# Shaping a minibinder for a cupin surface

How can a small helical protein cover a surface that mixes greasy side chains, polar loops and charges? Burying hydrophobic groups is favorable, but polar groups stripped of water need new partners. The site here belongs to a cupin domain-containing protein from a Chloroflexota bacterium, and the binder has 94 residues.

Target sequence: MANAIRLSEFKEFDARRPVSKLLYDSDKCRLVLFCLEPGQEISPHTSTSEVVFYGVDGECTVLVGDDTVSLQQQTIVTCPPNLPHGIKTVTRAVVMAVIAPRP

Starting binder: QPIKLSDLSEERIRRLSREELIDVYDRFLNQAYQIALLSGEEPEKPTAEAWRAEADKFSDESLREFIRDAYRAYKSGIPLTPELMRELREKARQ

The two are predicted to dock like this:
């Protein structure tokens, strides 16, 4: 049976910390929704997986290696394995991450 | 007003009240959880109550030491991984 996920149902914010929701987690990939208030971040780190960020609402900047890229609504930013990446808000933002292969 | 990691400094950390120390402790632990989601196996997500209960076991001095060390890692670009948080908590207990 097909399984549809409506992102609007998972949006939740917290003044103290980013909110993450595990949307999908299989042995092949992971999908996470991040909801960030202004001033919140996910600090730089690396992964052995590829990470793809999709901008759902608002705007943030994404670090990929030494580059900083704007992530706005309907924007995709790809992060190759083993390069530093992180997120900082510009506005309140909602970002979906696809992580593959599953870490 | 929640304290942002970007607003921290060595000087500010010296002046944090116990409640502010606990607040900042939560900020660092949450970063580790978010990083684990993106780069590792899904960790067991603790509640804010669990992190506060853990923080309450430390003296102000121990919390300040943890936060100072975590802040220095953050400023230096060292990833705020669960492993780092575990190491810093263990150091602060001594």
């Amino acid at each position: 049976m097909a399984n549809a996920i409506r992102l609007s149902e998972f949006k939740e914010f917290d003044a103290r910390r980013p909110v993450s929701k595990l949307l999908y987690d299989s042995d092949k990939c992971r999908l996470v929704l991040f909801c960030l208030e202004p001033g919140q971040e996910i600090s730089p780190h690396t992964s052995t997986s590829e990470v793809v960020f999709y901008g759902v609402d608002g705007e943030c900047t994404v670090l990929v290696g030494d580059d900083t890229v704007s992530l706005q609504q309907q924007t995709i930013v790809t992060c190759p394995p083993n390069l530093p990446h992180g997120i900082k808000t510009v506005t309140r933002a909602v970002v979906m991450a696809v992580i593959a292969p599953r870490p | 007003q929640p304290i942002k990691l970007s607003d921290l400094s060595e000087e500010r950390i010296r002046r944090l009240s116990r409640e502010e120390l606990i607040d900042v402790y939560d900020r660092f632990l949450n970063q580790a959880y978010q990083i684990a989601l993106l780069s590792g196996e899904e960790p067991e997500k603790p509640t804010a109550e669990a992190w506060r209960a853990e923080a309450d076991k430390f003296s102000d001095e121990s919390l300040r030491e943890f936060i100072r060390d975590a802040y220095r890692a953050y400023k230096s670009g060292i990833p705020l991984t669960p492993e780092l948080m575990r190491e810093l908590r263990e150091k602060a207990r001594q």

All structures and outcomes here are computational predictions, not measurements. Each variant mutates the binder and is compared with the parent, the best design so far.

## Arg27 to Glu, Gly40 to Trp

How would a binder with Glu27 and Trp40 fare against the parent?

Result: Likely worse. In helix 2, Glu27 removes a like-charge pairing with target Arg16 but gives up packing and a hydrogen bond there. Loop residue Trp40 presses against target Arg30, Arg102 and Pro103, replacing glycine's backbone hydrogen bond to target Arg30. The added bulk apparently does not repay these losses.

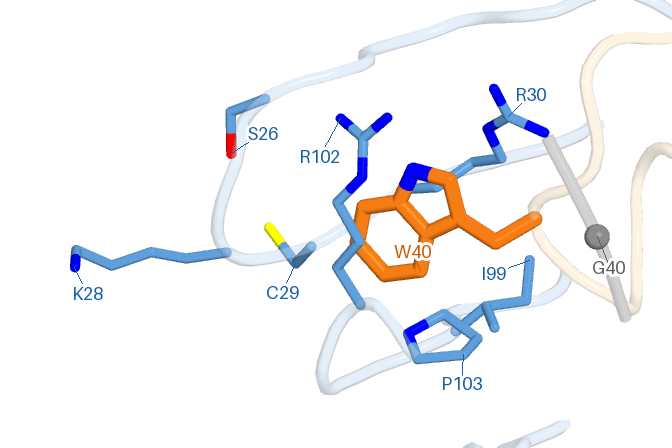
Gly40 to Trp near target Arg30, Arg102 and Pro103, with the old side chain gray, the new one orange and target residues blue. The close-ups each come from a single predicted structure, whose polar contacts are dashed; the discussion ignores those that don't recur across predictions.

## Asn30 to Asp, Leu37 to Glu, Glu42 to Asp, Trp51 to Asp

Does this acidic set raise binding?

Result: It doesn't; predicted binding is about flat. Asp30 forms a salt bridge with target Arg17, Glu37 with target Arg30, and Asp42 with target Arg30 and Arg102. Asp51 only grazes the target. The cost of taking charges out of water may cancel the gains.

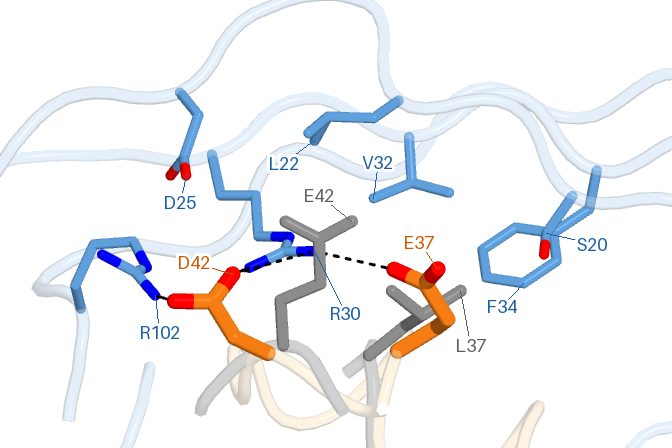
Leu37 to Glu and Glu42 to Asp near target Asp25, Arg30 and Arg102.

## Gln34 to Leu, Pro79 to Asp

Is this pair's effect on affinity positive, negative or null?

Result: Positive in the prediction, so this variant becomes the parent. Leu34 gives up hydrogen bonds to target Pro18 and Ser20 but packs against target Pro18, Phe34 and Ile42. Loop residue Asp79 keeps proline's contact with target His45 and adds hydrogen bonds to target Thr46, a plausible source of the gain.

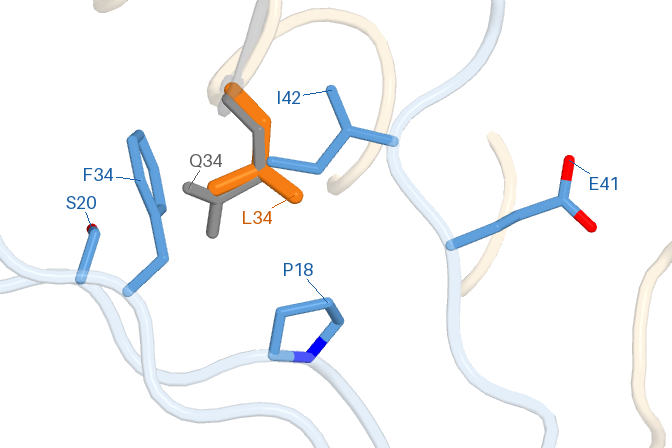
Gln34 to Leu beside target Pro18, Ser20, Phe34 and Ile42.

## Leu38 to Val, Ser39 to Ala

What happens to binding with Val38 and Ala39?

Result: It is predicted to deteriorate sharply. Leu38, in helix 2, reaches target Phe34, Ile42, His45, Phe53 and Ile99. The shorter valine picks up target Val51 but loses Ile42, Phe53 and Ile99, probably underfilling this hydrophobic pocket. Ala39 rests against target Ser47.

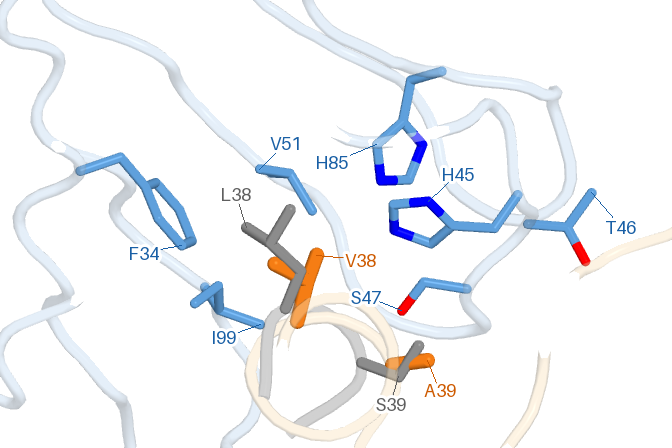
Leu38 to Val and Ser39 to Ala near target Phe34, His45, Ser47 and Val51.

## Ser39 to Trp, Glu41 to Gln

With budget only for improved binders, does this variant qualify?

Result: It doesn't; computed binding falls steeply. Where serine only brushes the surface, Trp39 packs against target Ser47 and hydrogen-bonds to the backbone of target Thr46. Gln41 keeps its backbone bond to target Arg30. However, binder Leu38 loses target His45 and Phe53, suggesting that the big ring unseats its neighbor.

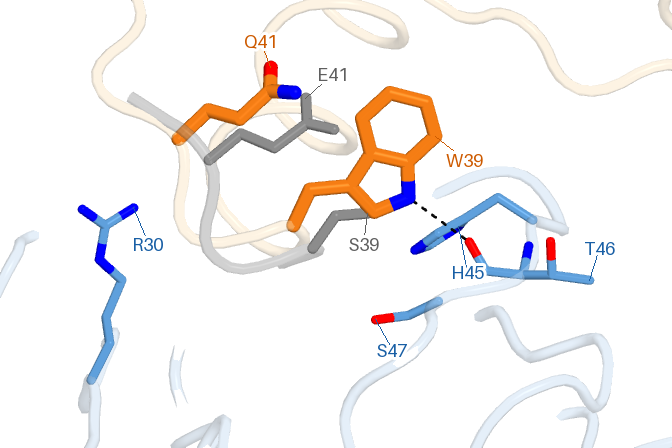
Ser39 to Trp and Glu41 to Gln near target Arg30, Thr46 and Ser47.

## Arg27 to Gln, Gln31 to Arg

How would Gln27 and Arg31 fare against the parent?

Result: Likely far worse. Gln27 nearly lets go of target Arg16. Arg31, in helix 2, gains a salt bridge with target Glu41 and hydrogen-bonds to Ser43, but loses glutamine's bonds to the backbone of both target residues. Binder Tyr74 also stops packing on target Glu41. The new charge pair seems poor compensation.

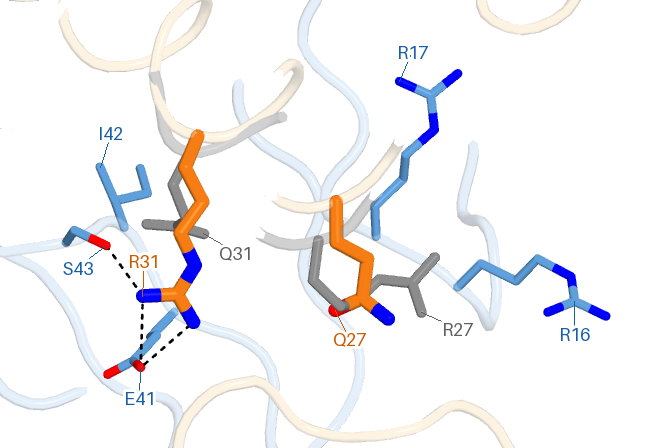
Gln31 to Arg and Arg27 to Gln near target Arg16, Glu41 and Ser43.

## Gln31 to Asn, Leu34 to Gln, Pro46 to Ala, Ala48 to Ser

Do these mutations raise binding?

Result: They do in the model, and all carry into the new parent. The shorter Asn31 concentrates its hydrogen bonds on target Ser43, while binder Arg27 leaves target Arg16 to pack on Arg17 and take over the bond to target Glu41's backbone. Gln34 recovers its bonds to target Pro18 and Ser20. Ser48, in helix 3, meets target Arg17, and Ala46 makes no lasting contact. No single mutation can be credited.

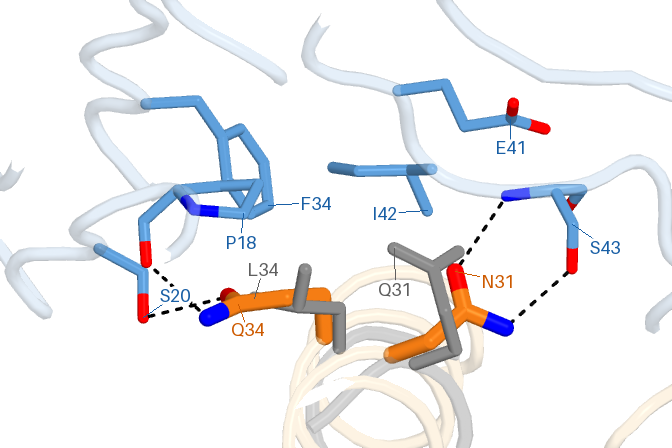
Leu34 to Gln and Gln31 to Asn near target Pro18, Ser20 and Ser43.

## Gly40 to Ala, Ser48 to Val

Is the effect of Ala40 and Val48 positive, negative or null?

Result: Strongly negative, by prediction. Ala40 packs against target Arg102 and Pro103 but loses glycine's backbone bond to Arg102, and Val48 loses touch with target Arg17. As with Trp40, a side chain replaces a backbone bond, hinting that this loop needs glycine's small size or flexibility.

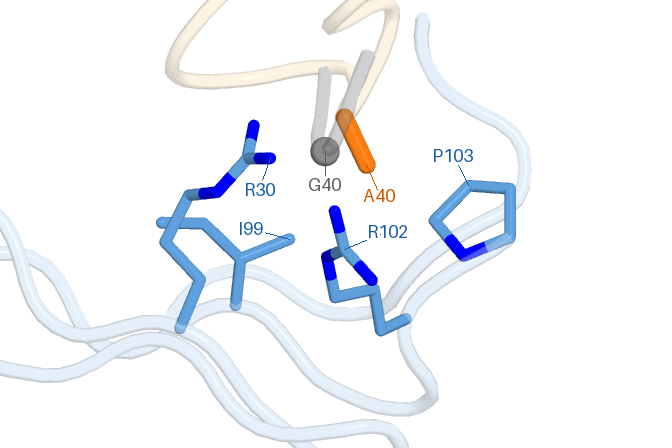
Gly40 to Ala beside target Arg102 and Pro103.

## Leu37 to Phe, Asp79 to Glu

What happens to binding with Phe37 and Glu79?

Result: It probably deteriorates greatly. Phe37, in helix 2, keeps leucine's contacts and spreads onto target Ser20, Lys21 and Leu22. Glu79 preserves the bonds to target Thr46. Elsewhere, binder Pro2 loses target Ala15 and Arg16, so the ring may shift the binder's seating.

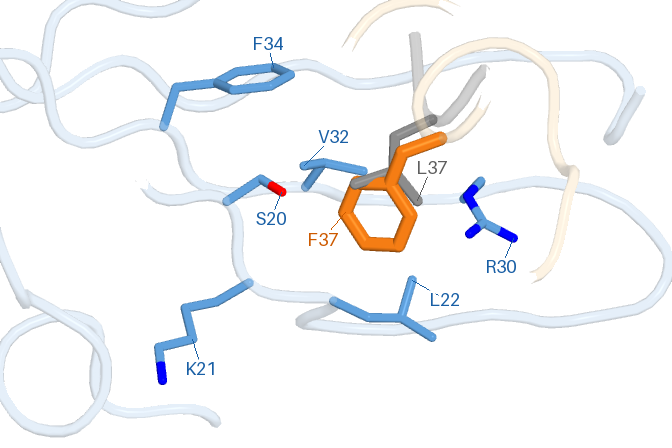
Leu37 to Phe near target Ser20, Leu22, Arg30 and Val32.

## Lys4 to Trp, Asn31 to Gln, Ser76 to Ala, Asp79 to Pro

If only better binders are worth making, does this one qualify?

Result: It doesn't; expected binding drops sharply. Trp4 extends lysine's contact with target Gly39 to Arg16 and Gln40, and Ala76 stays off the interface. Gln31 reclaims the backbone of target Glu41 from binder Arg27, while Pro79 forfeits the bonds to target Thr46. Those reversions plausibly outweigh the added packing.

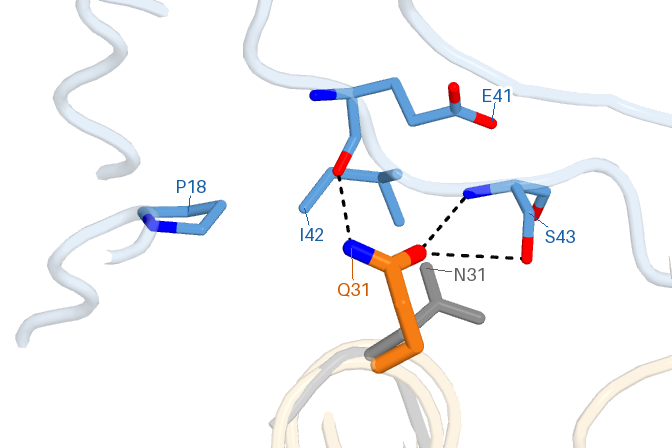
Asn31 to Gln near target Glu41 and Ser43.

## Gln34 to Met, Ile35 to Leu

How would Met34 and Leu35 fare against the parent?

Result: Likely worse. Met34 packs against target Pro18, Phe34 and Ile42 without glutamine's hydrogen bonds, and Leu35 keeps isoleucine's contact with target His45. Binder Asp79 also loses a bond to target Thr46. Since Leu34 appears in an improved variant, the missing glutamine bonds may not be the whole explanation.

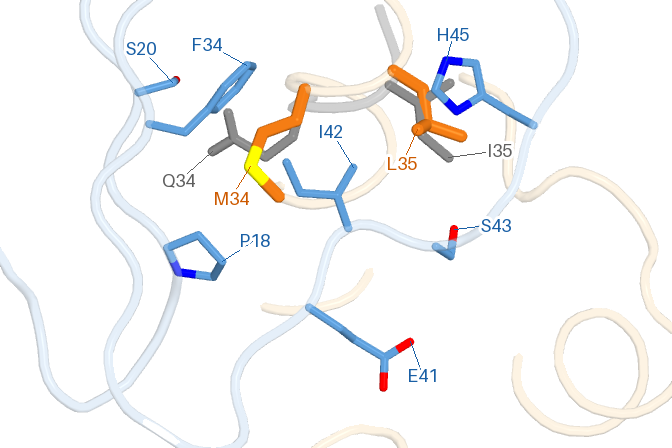
Gln34 to Met and Ile35 to Leu near target Ser20, Phe34 and His45.

## Lys4 to Ala, Arg27 to Pro, Tyr33 to Met, Asp79 to Lys

Does this combination raise binding?

Result: It doesn't; the prediction is far worse, with no reliable bound arrangement, so new contacts cannot be read. Proline may disrupt helix 2 where Arg27 meets target Arg17 and Glu41, and Lys79 reverses the charge beside target Thr46.

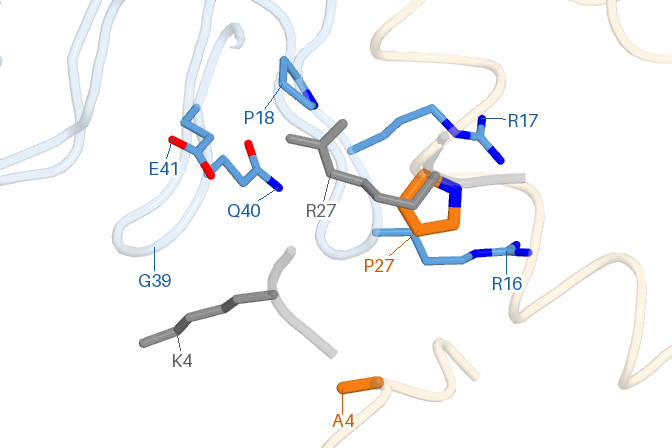
Arg27 to Pro and Lys4 to Ala near target Arg17, Gly39 and Glu41.

## Leu37 to Phe, Glu41 to Pro

Is the effect of Phe37 and Pro41 positive, negative or null?

Result: Predicted to be strongly negative. Phe37 again reaches target Ser20 and Leu22, and binder Pro2 again loses its contacts. Pro41 retains the backbone bond to target Arg30. The repeated pattern casts suspicion on the ring, though it is never tested alone.

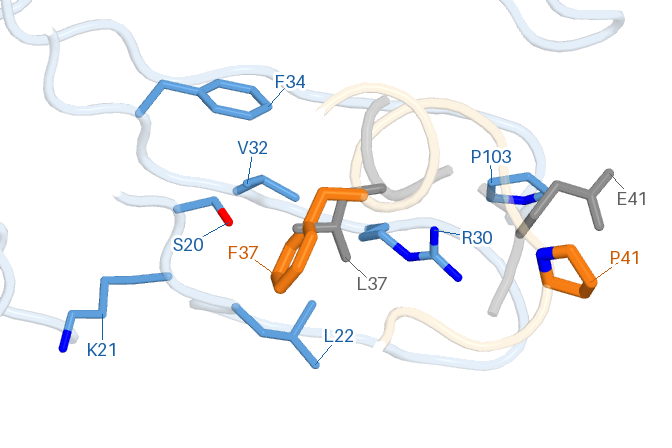
Leu37 to Phe and Glu41 to Pro near target Ser20, Leu22 and Arg30.

## Glu42 to Asp, Arg52 to Val

What happens to binding with Asp42 and Val52?

Result: It probably deteriorates. Loop residue Glu42 forms salt bridges with target Arg30 and Arg102; the shorter Asp42 makes neither here, although it makes both in the earlier acidic variant. Val52 removes a like-charge pairing with target Arg16, apparently without offsetting the loss.

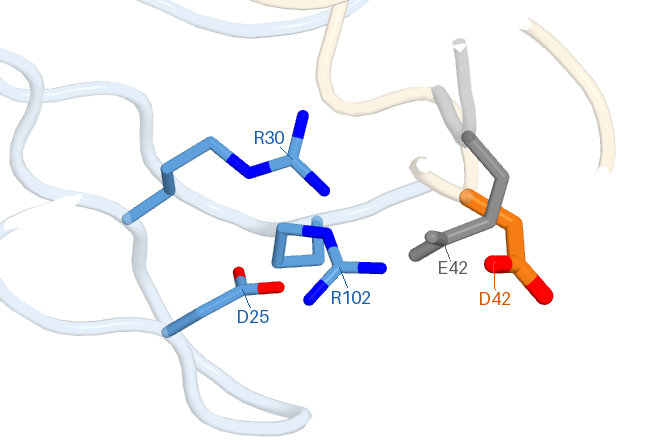
Glu42 to Asp near target Asp25, Arg30 and Arg102.

## Pro2 to Glu, Asp26 to Trp, Asn31 to Tyr, Gln34 to Tyr

Would this variant earn a place in a budget reserved for improvements?

Result: No; predicted binding falls steeply, and the model finds no convincing placement. Tyrosines may be too bulky where Asn31 and Gln34 hydrogen-bond to target Ser43 and Ser20, but the cause cannot be singled out.

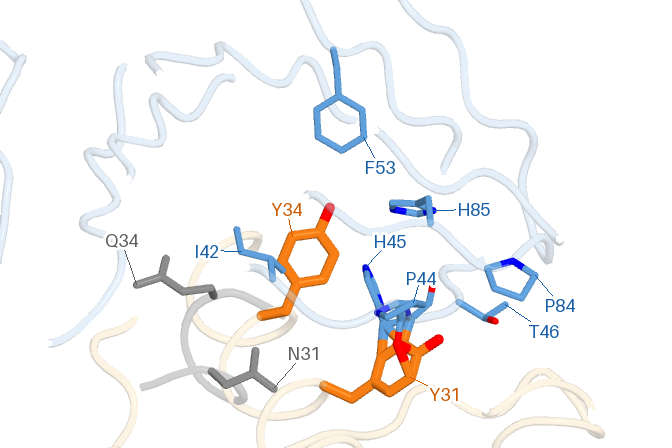
Gln34 to Tyr and Asn31 to Tyr with target Ile42, His45 and Phe53.

## Arg52 to Lys, Tyr74 to Ala

How would Lys52 and Ala74 fare against the parent?

Result: Likely worse. Lys52, in helix 3, keeps a positive charge near target Arg16. Ala74, in helix 4, loses tyrosine's hydrogen bond to target Glu41 and its packing on target Glu41 and Ser43, probably the costlier change.

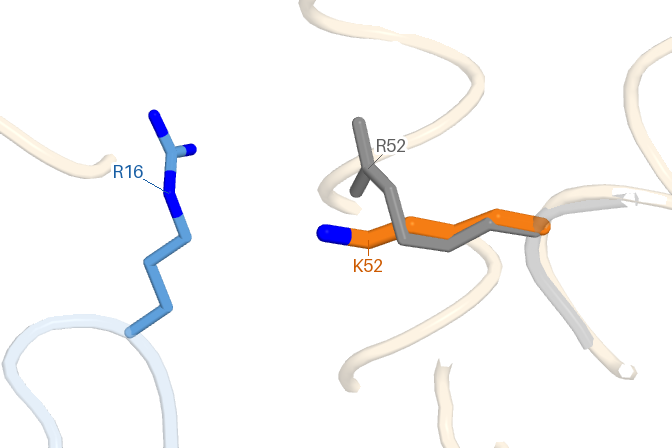
Arg52 to Lys beside target Arg16.

## Glu41 to Lys, Arg52 to Tyr

Do Lys41 and Tyr52 raise binding?

Result: They don't; modelled binding stays about level. Lys41 keeps the bond to target Arg30, which runs through the binder's backbone and survives charge reversal. Tyr52 hydrogen-bonds to target Arg17, but binder Arg27 swings back to target Arg16, perhaps cancelling the benefit.

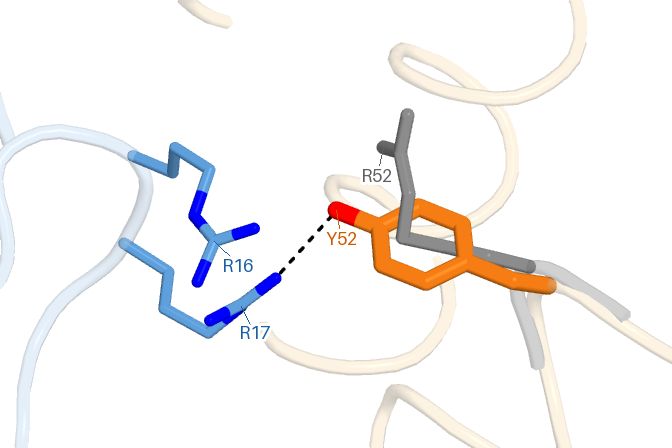
Arg52 to Tyr near target Arg16 and Arg17.

## What does this target want?

The best design carries Gln31 to Asn, Pro46 to Ala, Ala48 to Ser and Pro79 to Asp, and is predicted to bind far better than the starting binder, with a confidently modelled interface.

Final binder: QPIKLSDLSEERIRRLSREELIDVYDRFLNNAYQIALLSGEEPEKATSEAWRAEADKFSDESLREFIRDAYRAYKSGIDLTPELMRELREKARQ

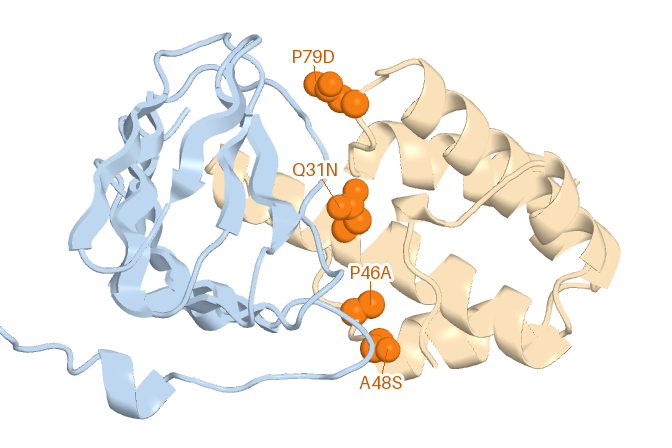
The final complex, with the target pale blue, the binder pale orange and side chains that differ from the start as orange spheres.

Because the mutations come in groups, preferences at single positions are inferences. The predictions favor a binder whose helix 2 carries the interface, with Leu38 filling the pocket around target Phe34, Ile42 and Phe53, and Ile35 resting on target His45. Around that core, they favor compact hydrogen-bonding groups: Asn31 for target Ser43, Gln34 for target Pro18 and Ser20 (though leucine is tolerated), and Asp79 for target Thr46.

At the edges, the predictions favor Arg27 and Tyr74 beside target Glu41, and the long, acidic Glu42 for target Arg30 and Arg102. They disfavor shortening binder Leu38, replacing Gly40, and placing aromatic rings at binder positions 37 or 39. Extra salt bridges or broader contact bring no dependable predicted gain.